# Fitting a minibinder to a UspA-like protein

The target is a universal stress protein, UspA-like, from Slackia heliotrinireducens.

Target sequence: MKYKNLLVPFDGSEHAVNALEAAIDLADGVEGVTVHVLRVAEAAGAESGLSDYDGFEVYLNRRVNAAKEAMLAELAQANISTDGLVVAVEPSYSPTEGIICYAEDHNVDLIVMGRRGVGALRGMLGSVSYGILHNVDIPVMTVK

Starting binder: SFEGFSKEELEEIEEILEEAMSEGFKEYVELVEEEEENGNDPEIEAQIAIVLRMLADIYHALRKVRRLL

The two are predicted to dock like this:
Amino acid sequence: MKYKNLLVPFDGSEHAVNALEAAIDLADGVEGVTVHVLRVAEAAGAESGLSDYDGFEVYLNRRVNAAKEAMLAELAQANISTDGLVVAVEPSYSPTEGIICYAEDHNVDLIVMGRRGVGALRGMLGSVSYGILHNVDIPVMTVK
Amino acid sequence: SFEGFSKEELEEIEEILEEAMSEGFKEYVELVEEEEENGNDPEIEAQIAIVLRMLADIYHALRKVRRLL
């Protein structure tokens, strides 16, 4: 396989689990391949207790750590070992922007993602999948 | 975008971004507290969204600058 840095956006959905399993299978037995599983932690609206944080970075680190703990629990629920995976959280104002930023920062050369989100109509791409296909110059593999 | 700057210039940019992030976070906190007191107000919610986008942009710029230092 010619790809070395695979990125799997992960929102906890069944489609995201299928995409991650496909990426793990692609990397299995191939030397020098890294699989990144990425959760984008979107900025939320109002939250209570914000004045208790000593700055935006402290607040953001708490959100990132909480999102990472949730993702690890979801992976465990799906019986997916994180051995050999790069488990990452990217804070961003949108999932598409977060994926693009992470991909650039980590020299991602293949994105493996679910073709549809929850509630998507037959034959339709999810909004994040559509945004990625229109905004990146690297190969994108969609998994049903 | 930051790769053409000297180390001294990058340190100055870092300080500017850190100060902007501190001020933006104070504004974010004030807006959230105002909404808690007054209930959901679409105008306040729009202001929160603007400040959060600005804070996220500053954070990503800081990461890029710090990577070069």

The target site combines a loop around G45 and A46, a hydrophobic patch including L50, F56 and L60, and a stretch from P91 to Y93 near the acidic E90, E97 and D105. The binder, 69 residues long, meets it with two helices, and every change is made in the binder. All structures and outcomes here are model predictions, not experimental results.

## The first helix and the charged rim

Problem: What happens to affinity when Y28->W is introduced into the starting binder's first helix?

Solution: Predicted affinity rises sharply. Tryptophan keeps the tyrosine's hydrogen bond to the backbone of target G45 and its contact with target L50, while also reaching target F56 and Y59. The larger ring probably fills this hydrophobic corner more completely. This candidate becomes the current lead.

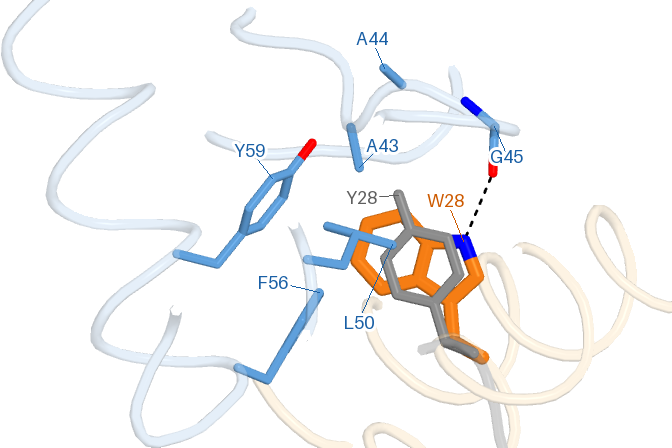
Y28->W near target G45, L50, F56 and Y59, with the old side chain gray, the new one orange and target residues blue. Each close-up shows one of several predicted models, with close polar atoms joined by dashes; the text counts only contacts that most of the models share.

Problem: Would V32->S with H60->R help or hurt the interaction?

Solution: Hurt badly, in the model, which finds no reliable placement for the binder. In the current lead, V32 rests against target A46 and L50, while second-helix H60 hydrogen-bonds to target E90 and the P91 backbone and touches target C101. Either change could be responsible.

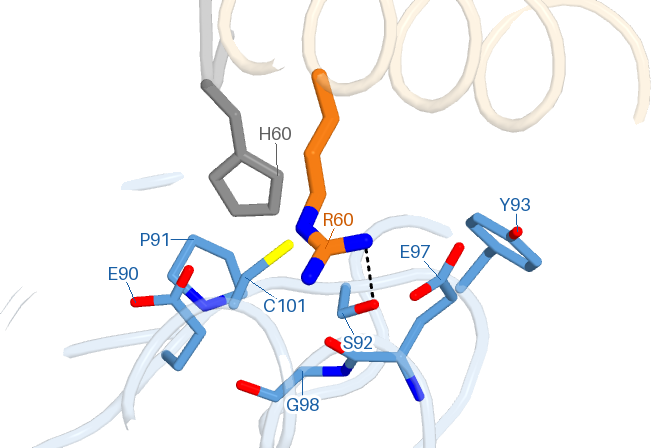
H60->R beside target E90, P91, E97 and C101.

Problem: Is the candidate with E36->K, D57->Q and R67->E a gain or a loss for binding?

Solution: Seemingly a loss, as computed. Binder position 36 only grazes target S48 either way, and position 57 gives up a faint contact with target Y93. R67 loses its salt bridge to target D105. Putting an acid near that aspartate is a plausible cost, though the changes are not separated.

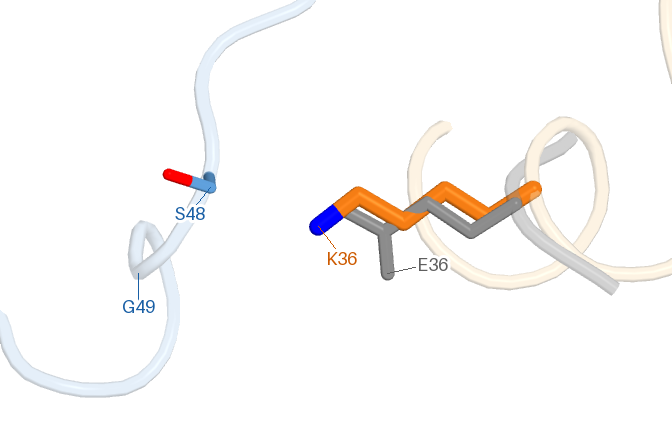
E36->K near target S48 and G49.

Problem: What's the binding verdict on E35->Y, E36->L and R53->F?

Solution: Unfavorable: weaker predicted binding. Y35 and L36 make fuller contact with target A46 and S48 than the glutamates do, and F53 lies against target Y93 as the arginine does. These contacts do not explain the decline, but they show that extra packing is no guarantee of progress.

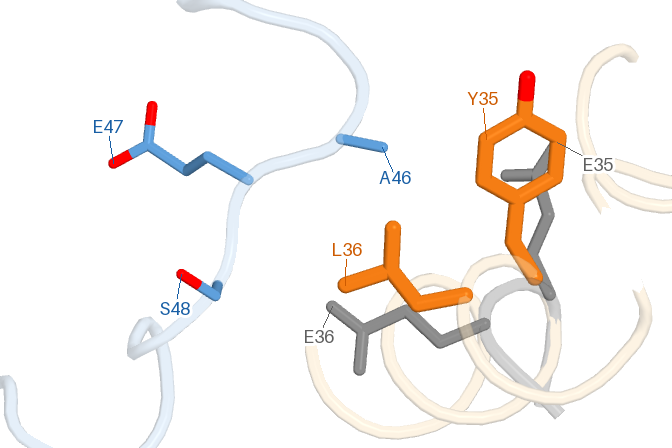
E35->Y and E36->L along target A46, E47 and S48.

Problem: How is binding affected by M21->E?

Solution: Very negatively, by prediction, with no dependable pose. Methionine lies against target F56 and E57. Glutamate offers less hydrophobic surface and would bring negative charge toward that acid, which this version of the interface apparently cannot absorb.

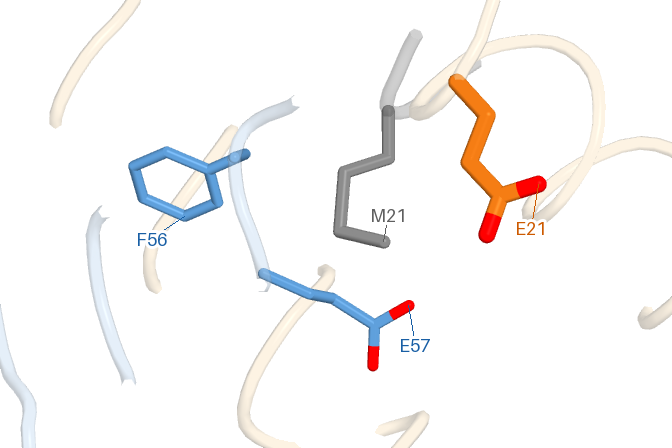
M21->E laid onto the earlier design's pose, beside target F56 and E57.

Problem: What happens to affinity with V32->S alone?

Solution: Modelled affinity falls steeply, and the binder's placement is again uncertain. Serine is smaller and more polar than the valine covering target A46 and L50, and the current lead may depend on that cover. This change alone is enough for a drop like the one seen with H60->R alongside it.

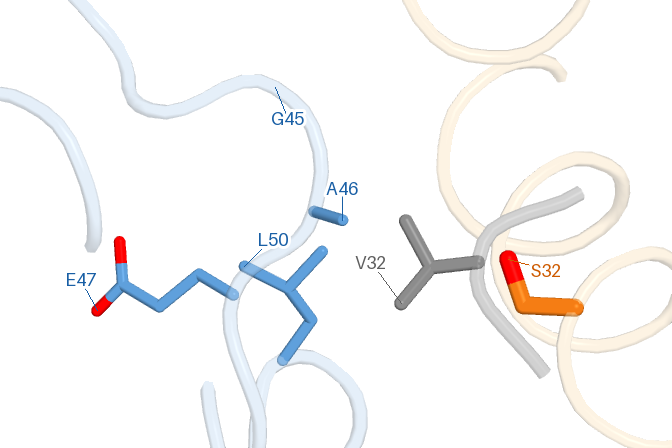
V32->S laid onto the earlier design's pose, near target G45, A46, E47 and L50.

## Around the target's F56 and Y93

Problem: Would M21->E together with A56->F help or hurt?

Solution: Help, according to the prediction. In the second helix, A56 touches only target Y93, whereas phenylalanine reaches target E42, A43, F56, L60, P91, S92 and Y93. Binder R53 also gains a salt bridge to target E97. E21 still contacts target F56 but sits near the like charge of target E57.

Since M21->E alone does so poorly, the credit points to A56->F, whose ring seems to fill a pocket and outweigh that cost. Both changes enter the current lead.

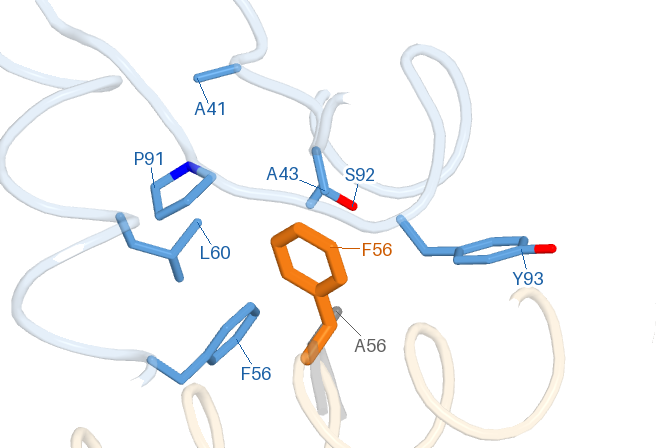
A56->F among target A43, F56, L60, P91, S92 and Y93.

Problem: Do F25->T, E33->Q and I48->M add up to a gain or a loss?

Solution: A large predicted loss. F25 spans target L50, Y53, G55 and F56, while threonine merely brushes the last of these. Binder W28 also loses target F56 and Y59. Q33 has no lasting contact, and M48 picks up target A46. Removing the ring is the likeliest cause, though it is not tested alone.

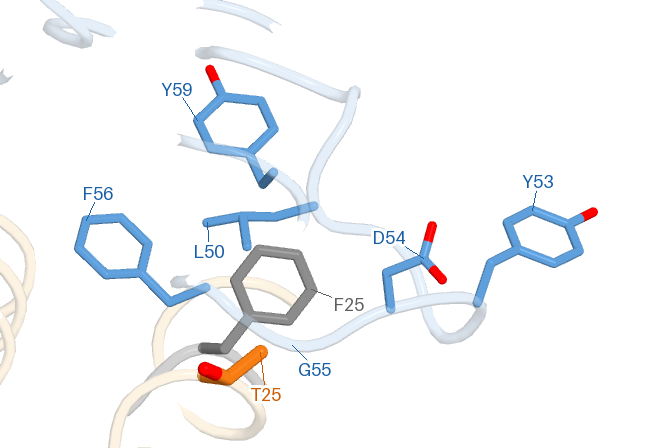
F25->T near target L50, Y53, G55 and F56.

Problem: What's the verdict on F56->L in the binder?

Solution: Unfavorable: binding is predicted to weaken. Leucine retains target F56, L60, S92 and Y93 but no longer reaches E42, A43 or P91. The pocket appears to need the breadth of a ring as well as a hydrophobic side chain.

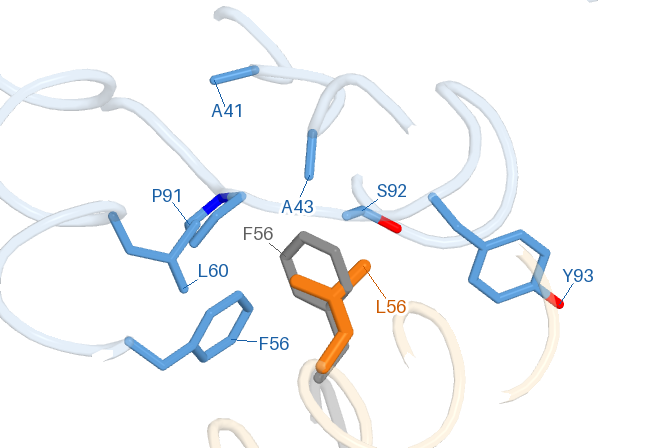
Binder F56->L among target A43, F56, L60, P91 and Y93.

Problem: How is binding affected by R53->Y and R63->Q?

Solution: Negatively, as modelled. Tyrosine keeps the contact with target Y93 but forfeits the salt bridge to target E97, and glutamine loses both of R63's bridges, to target E90 and D105. Removing positive charge from this acidic surface probably hurts, although each change's share is unknown.

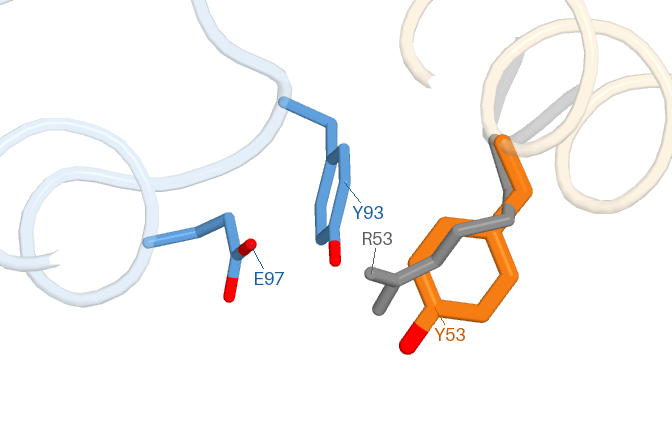
R53->Y beside target Y93 and E97.

Problem: What happens to affinity when L55->R is introduced?

Solution: Computed affinity falls a long way. Arginine still touches target F56, as leucine does, and adds a hydrogen bond to target Y53. However, binder F25 loses target G55 and F56. A long, charged side chain seems to disturb the hydrophobic cluster by more than one hydrogen bond repays.

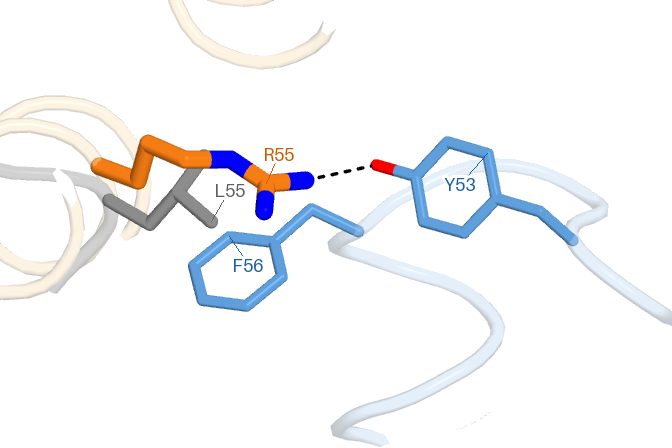
L55->R next to target Y53 and F56.

## Along the target's loop and acidic edge

Problem: Would E36->Q with A49->I help or hurt?

Solution: Neither, really: predicted binding is about the same. Binder position 36 stays at the fringe of target S48, and I49 drops alanine's slight contact with target Y93. A few contacts elsewhere disappear, including binder R53's bridge to target E97, with no clear net effect. The current lead stays.

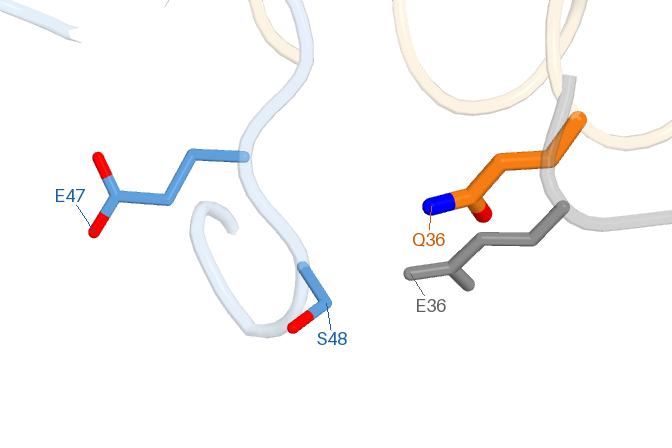
E36->Q near target E47 and S48.

Problem: Is the candidate carrying E33->L and E36->R a gain or a loss?

Solution: Seemingly a heavy loss, since the model cannot settle on a pose. E33 only skims target S51, and E36 skims target E47 and S48. Such light contacts do not account for the result.

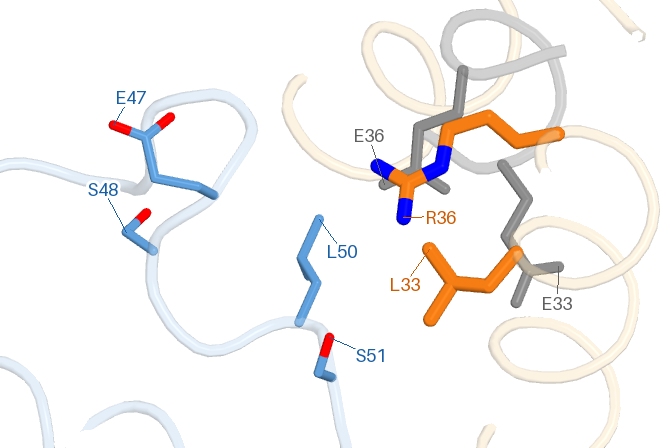
E33->L and E36->R near target E47, S48, L50 and S51.

Problem: What's the binding verdict on V32->S, I48->V and H60->R?

Solution: Favorable: stronger predicted binding. In the current lead, V32 has only faint contacts with the target, while serine sits against target A46 and E47 and hydrogen-bonds to the E47 backbone. V48 meets target G45 and A46, where isoleucine just grazes G45. R60 trades histidine's hydrogen bond to the target P91 backbone for contact with target C101 and a salt bridge to target E97, which binder R53 releases.

Two of these changes fare badly together earlier. Perhaps binder F56 now secures the interface, or V48 lets the loop fit more closely; no single change can take the credit. All three join the current lead.

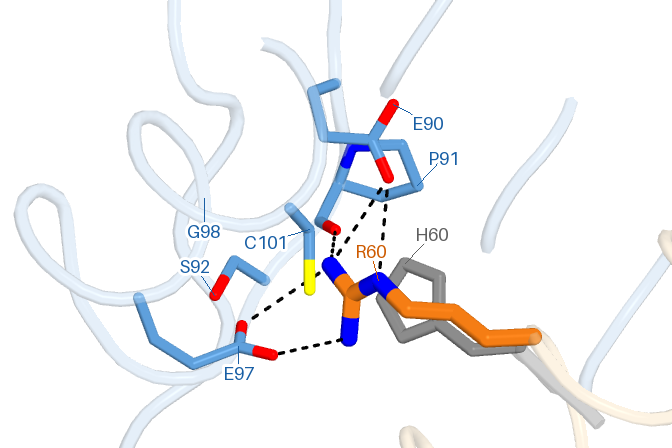
H60->R beside target E90, P91, E97 and C101.

## The aromatic patch and its neighbors

Problem: How is binding affected by L55->W?

Solution: Very negatively, the model predicts. Tryptophan adds target Y59 to leucine's contact with target F56, but binder W28 and F56 both lose touch with that same phenylalanine. As with arginine here, a larger side chain seems to crowd its neighbors.

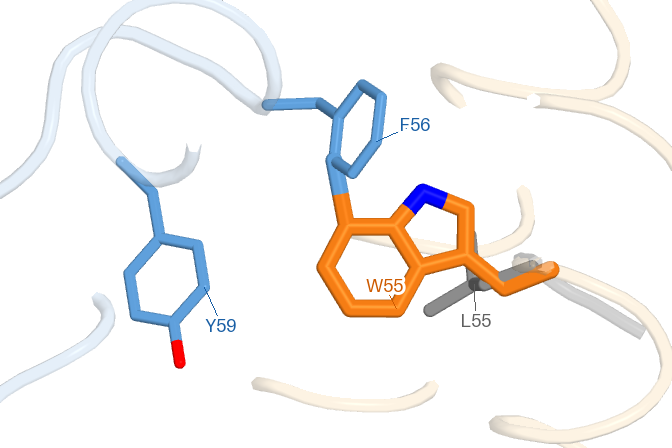
L55->W against target F56 and Y59.

Problem: What happens to affinity with the binder changes F25->H, F56->A and R60->H?

Solution: Expected affinity drops sharply, with no trustworthy pose. The changes put a more polar ring where F25 covers target L50 and F56, remove the ring beside target P91 and Y93, and take away the arginine paired with target E97. Any of these could contribute.

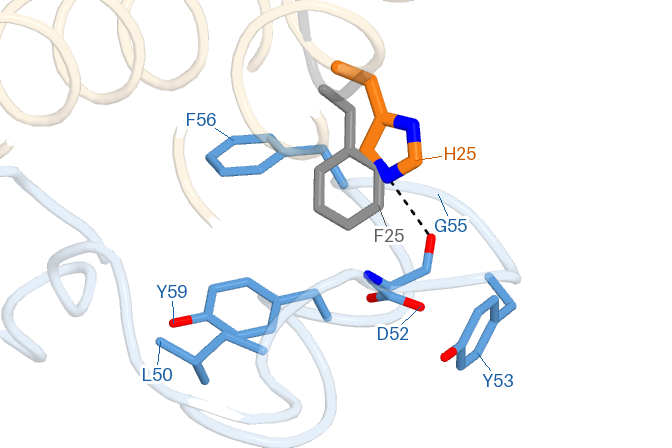
F25->H near target L50, Y53, G55 and F56.

Problem: Would E21->L, V29->T and R67->V help or hurt?

Solution: Hurt greatly, in the prediction, leaving the binder's position unresolved. L21 should relieve the repulsion from target E57, and R67 by now hardly reaches target D105. Threonine adds a hydroxyl where V29 meets target L50 and S51, a possible cost, but the cause remains unclear.

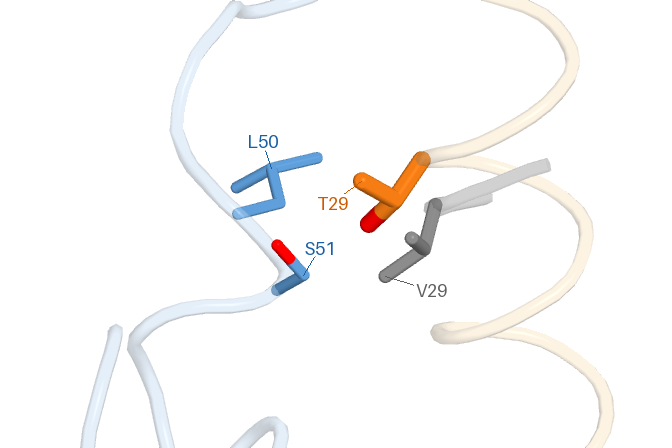
V29->T laid onto the earlier design's pose, near target L50 and S51.

Problem: Are the binder changes F56->Y and R63->K a gain or a loss?

Solution: A large computed loss. Tyrosine keeps phenylalanine's contacts and adds hydrogen bonds to the backbones of target A43 and S92, while lysine preserves the bridges to target E90 and D105. Yet binder W28 and S32 lose their hydrogen bonds to the target's loop, and W28 leaves target L50. Accommodating the hydroxyl may shift that loop, though the lysine cannot be ruled out.

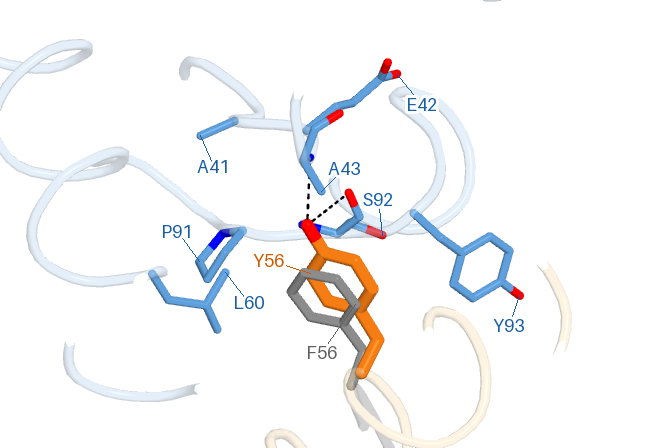
Binder F56->Y among target A43, L60, P91, S92 and Y93.

## What this target wants

The best design carries M21->E, Y28->W, V32->S, I48->V, A56->F and H60->R. It is predicted to bind far better than the starting binder, with a confidently modelled interface.

Final binder: SFEGFSKEELEEIEEILEEAESEGFKEWVELSEEEEENGNDPEIEAQVAIVLRMLFDIYRALRKVRRLL

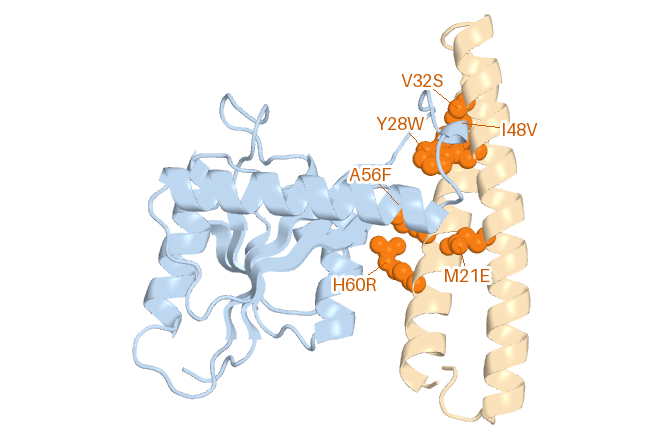
The final complex, with the target pale blue, the binder pale orange and side chains that differ from the start as orange spheres.

The predictions favor a hydrophobic center built on binder W28 and F56. Tryptophan covers target L50, F56 and Y59 while hydrogen-bonding to the G45 backbone, and phenylalanine fills the pocket by target L60, P91 and Y93 better than alanine or leucine. Binder F25 and V29 complete the cover over target L50, and position 55 does best with leucine rather than arginine or tryptophan.

Around that center, the favored design places small side chains, S32 and V48, against the target's loop. Its arginines face target acids: R60 meets E97, R63 meets E90 and D105, and R66 meets E57. These choices are supported only in combination.

The predictions discourage shrinking the central rings, crowding position 55, stripping positive charge from the acidic edge, and adding contacts at the expense of the hydrogen bonds to the loop. Binder E21 and S32 also call for care, since each is predicted to weaken binding when introduced alone and appears in an improved design only alongside other changes.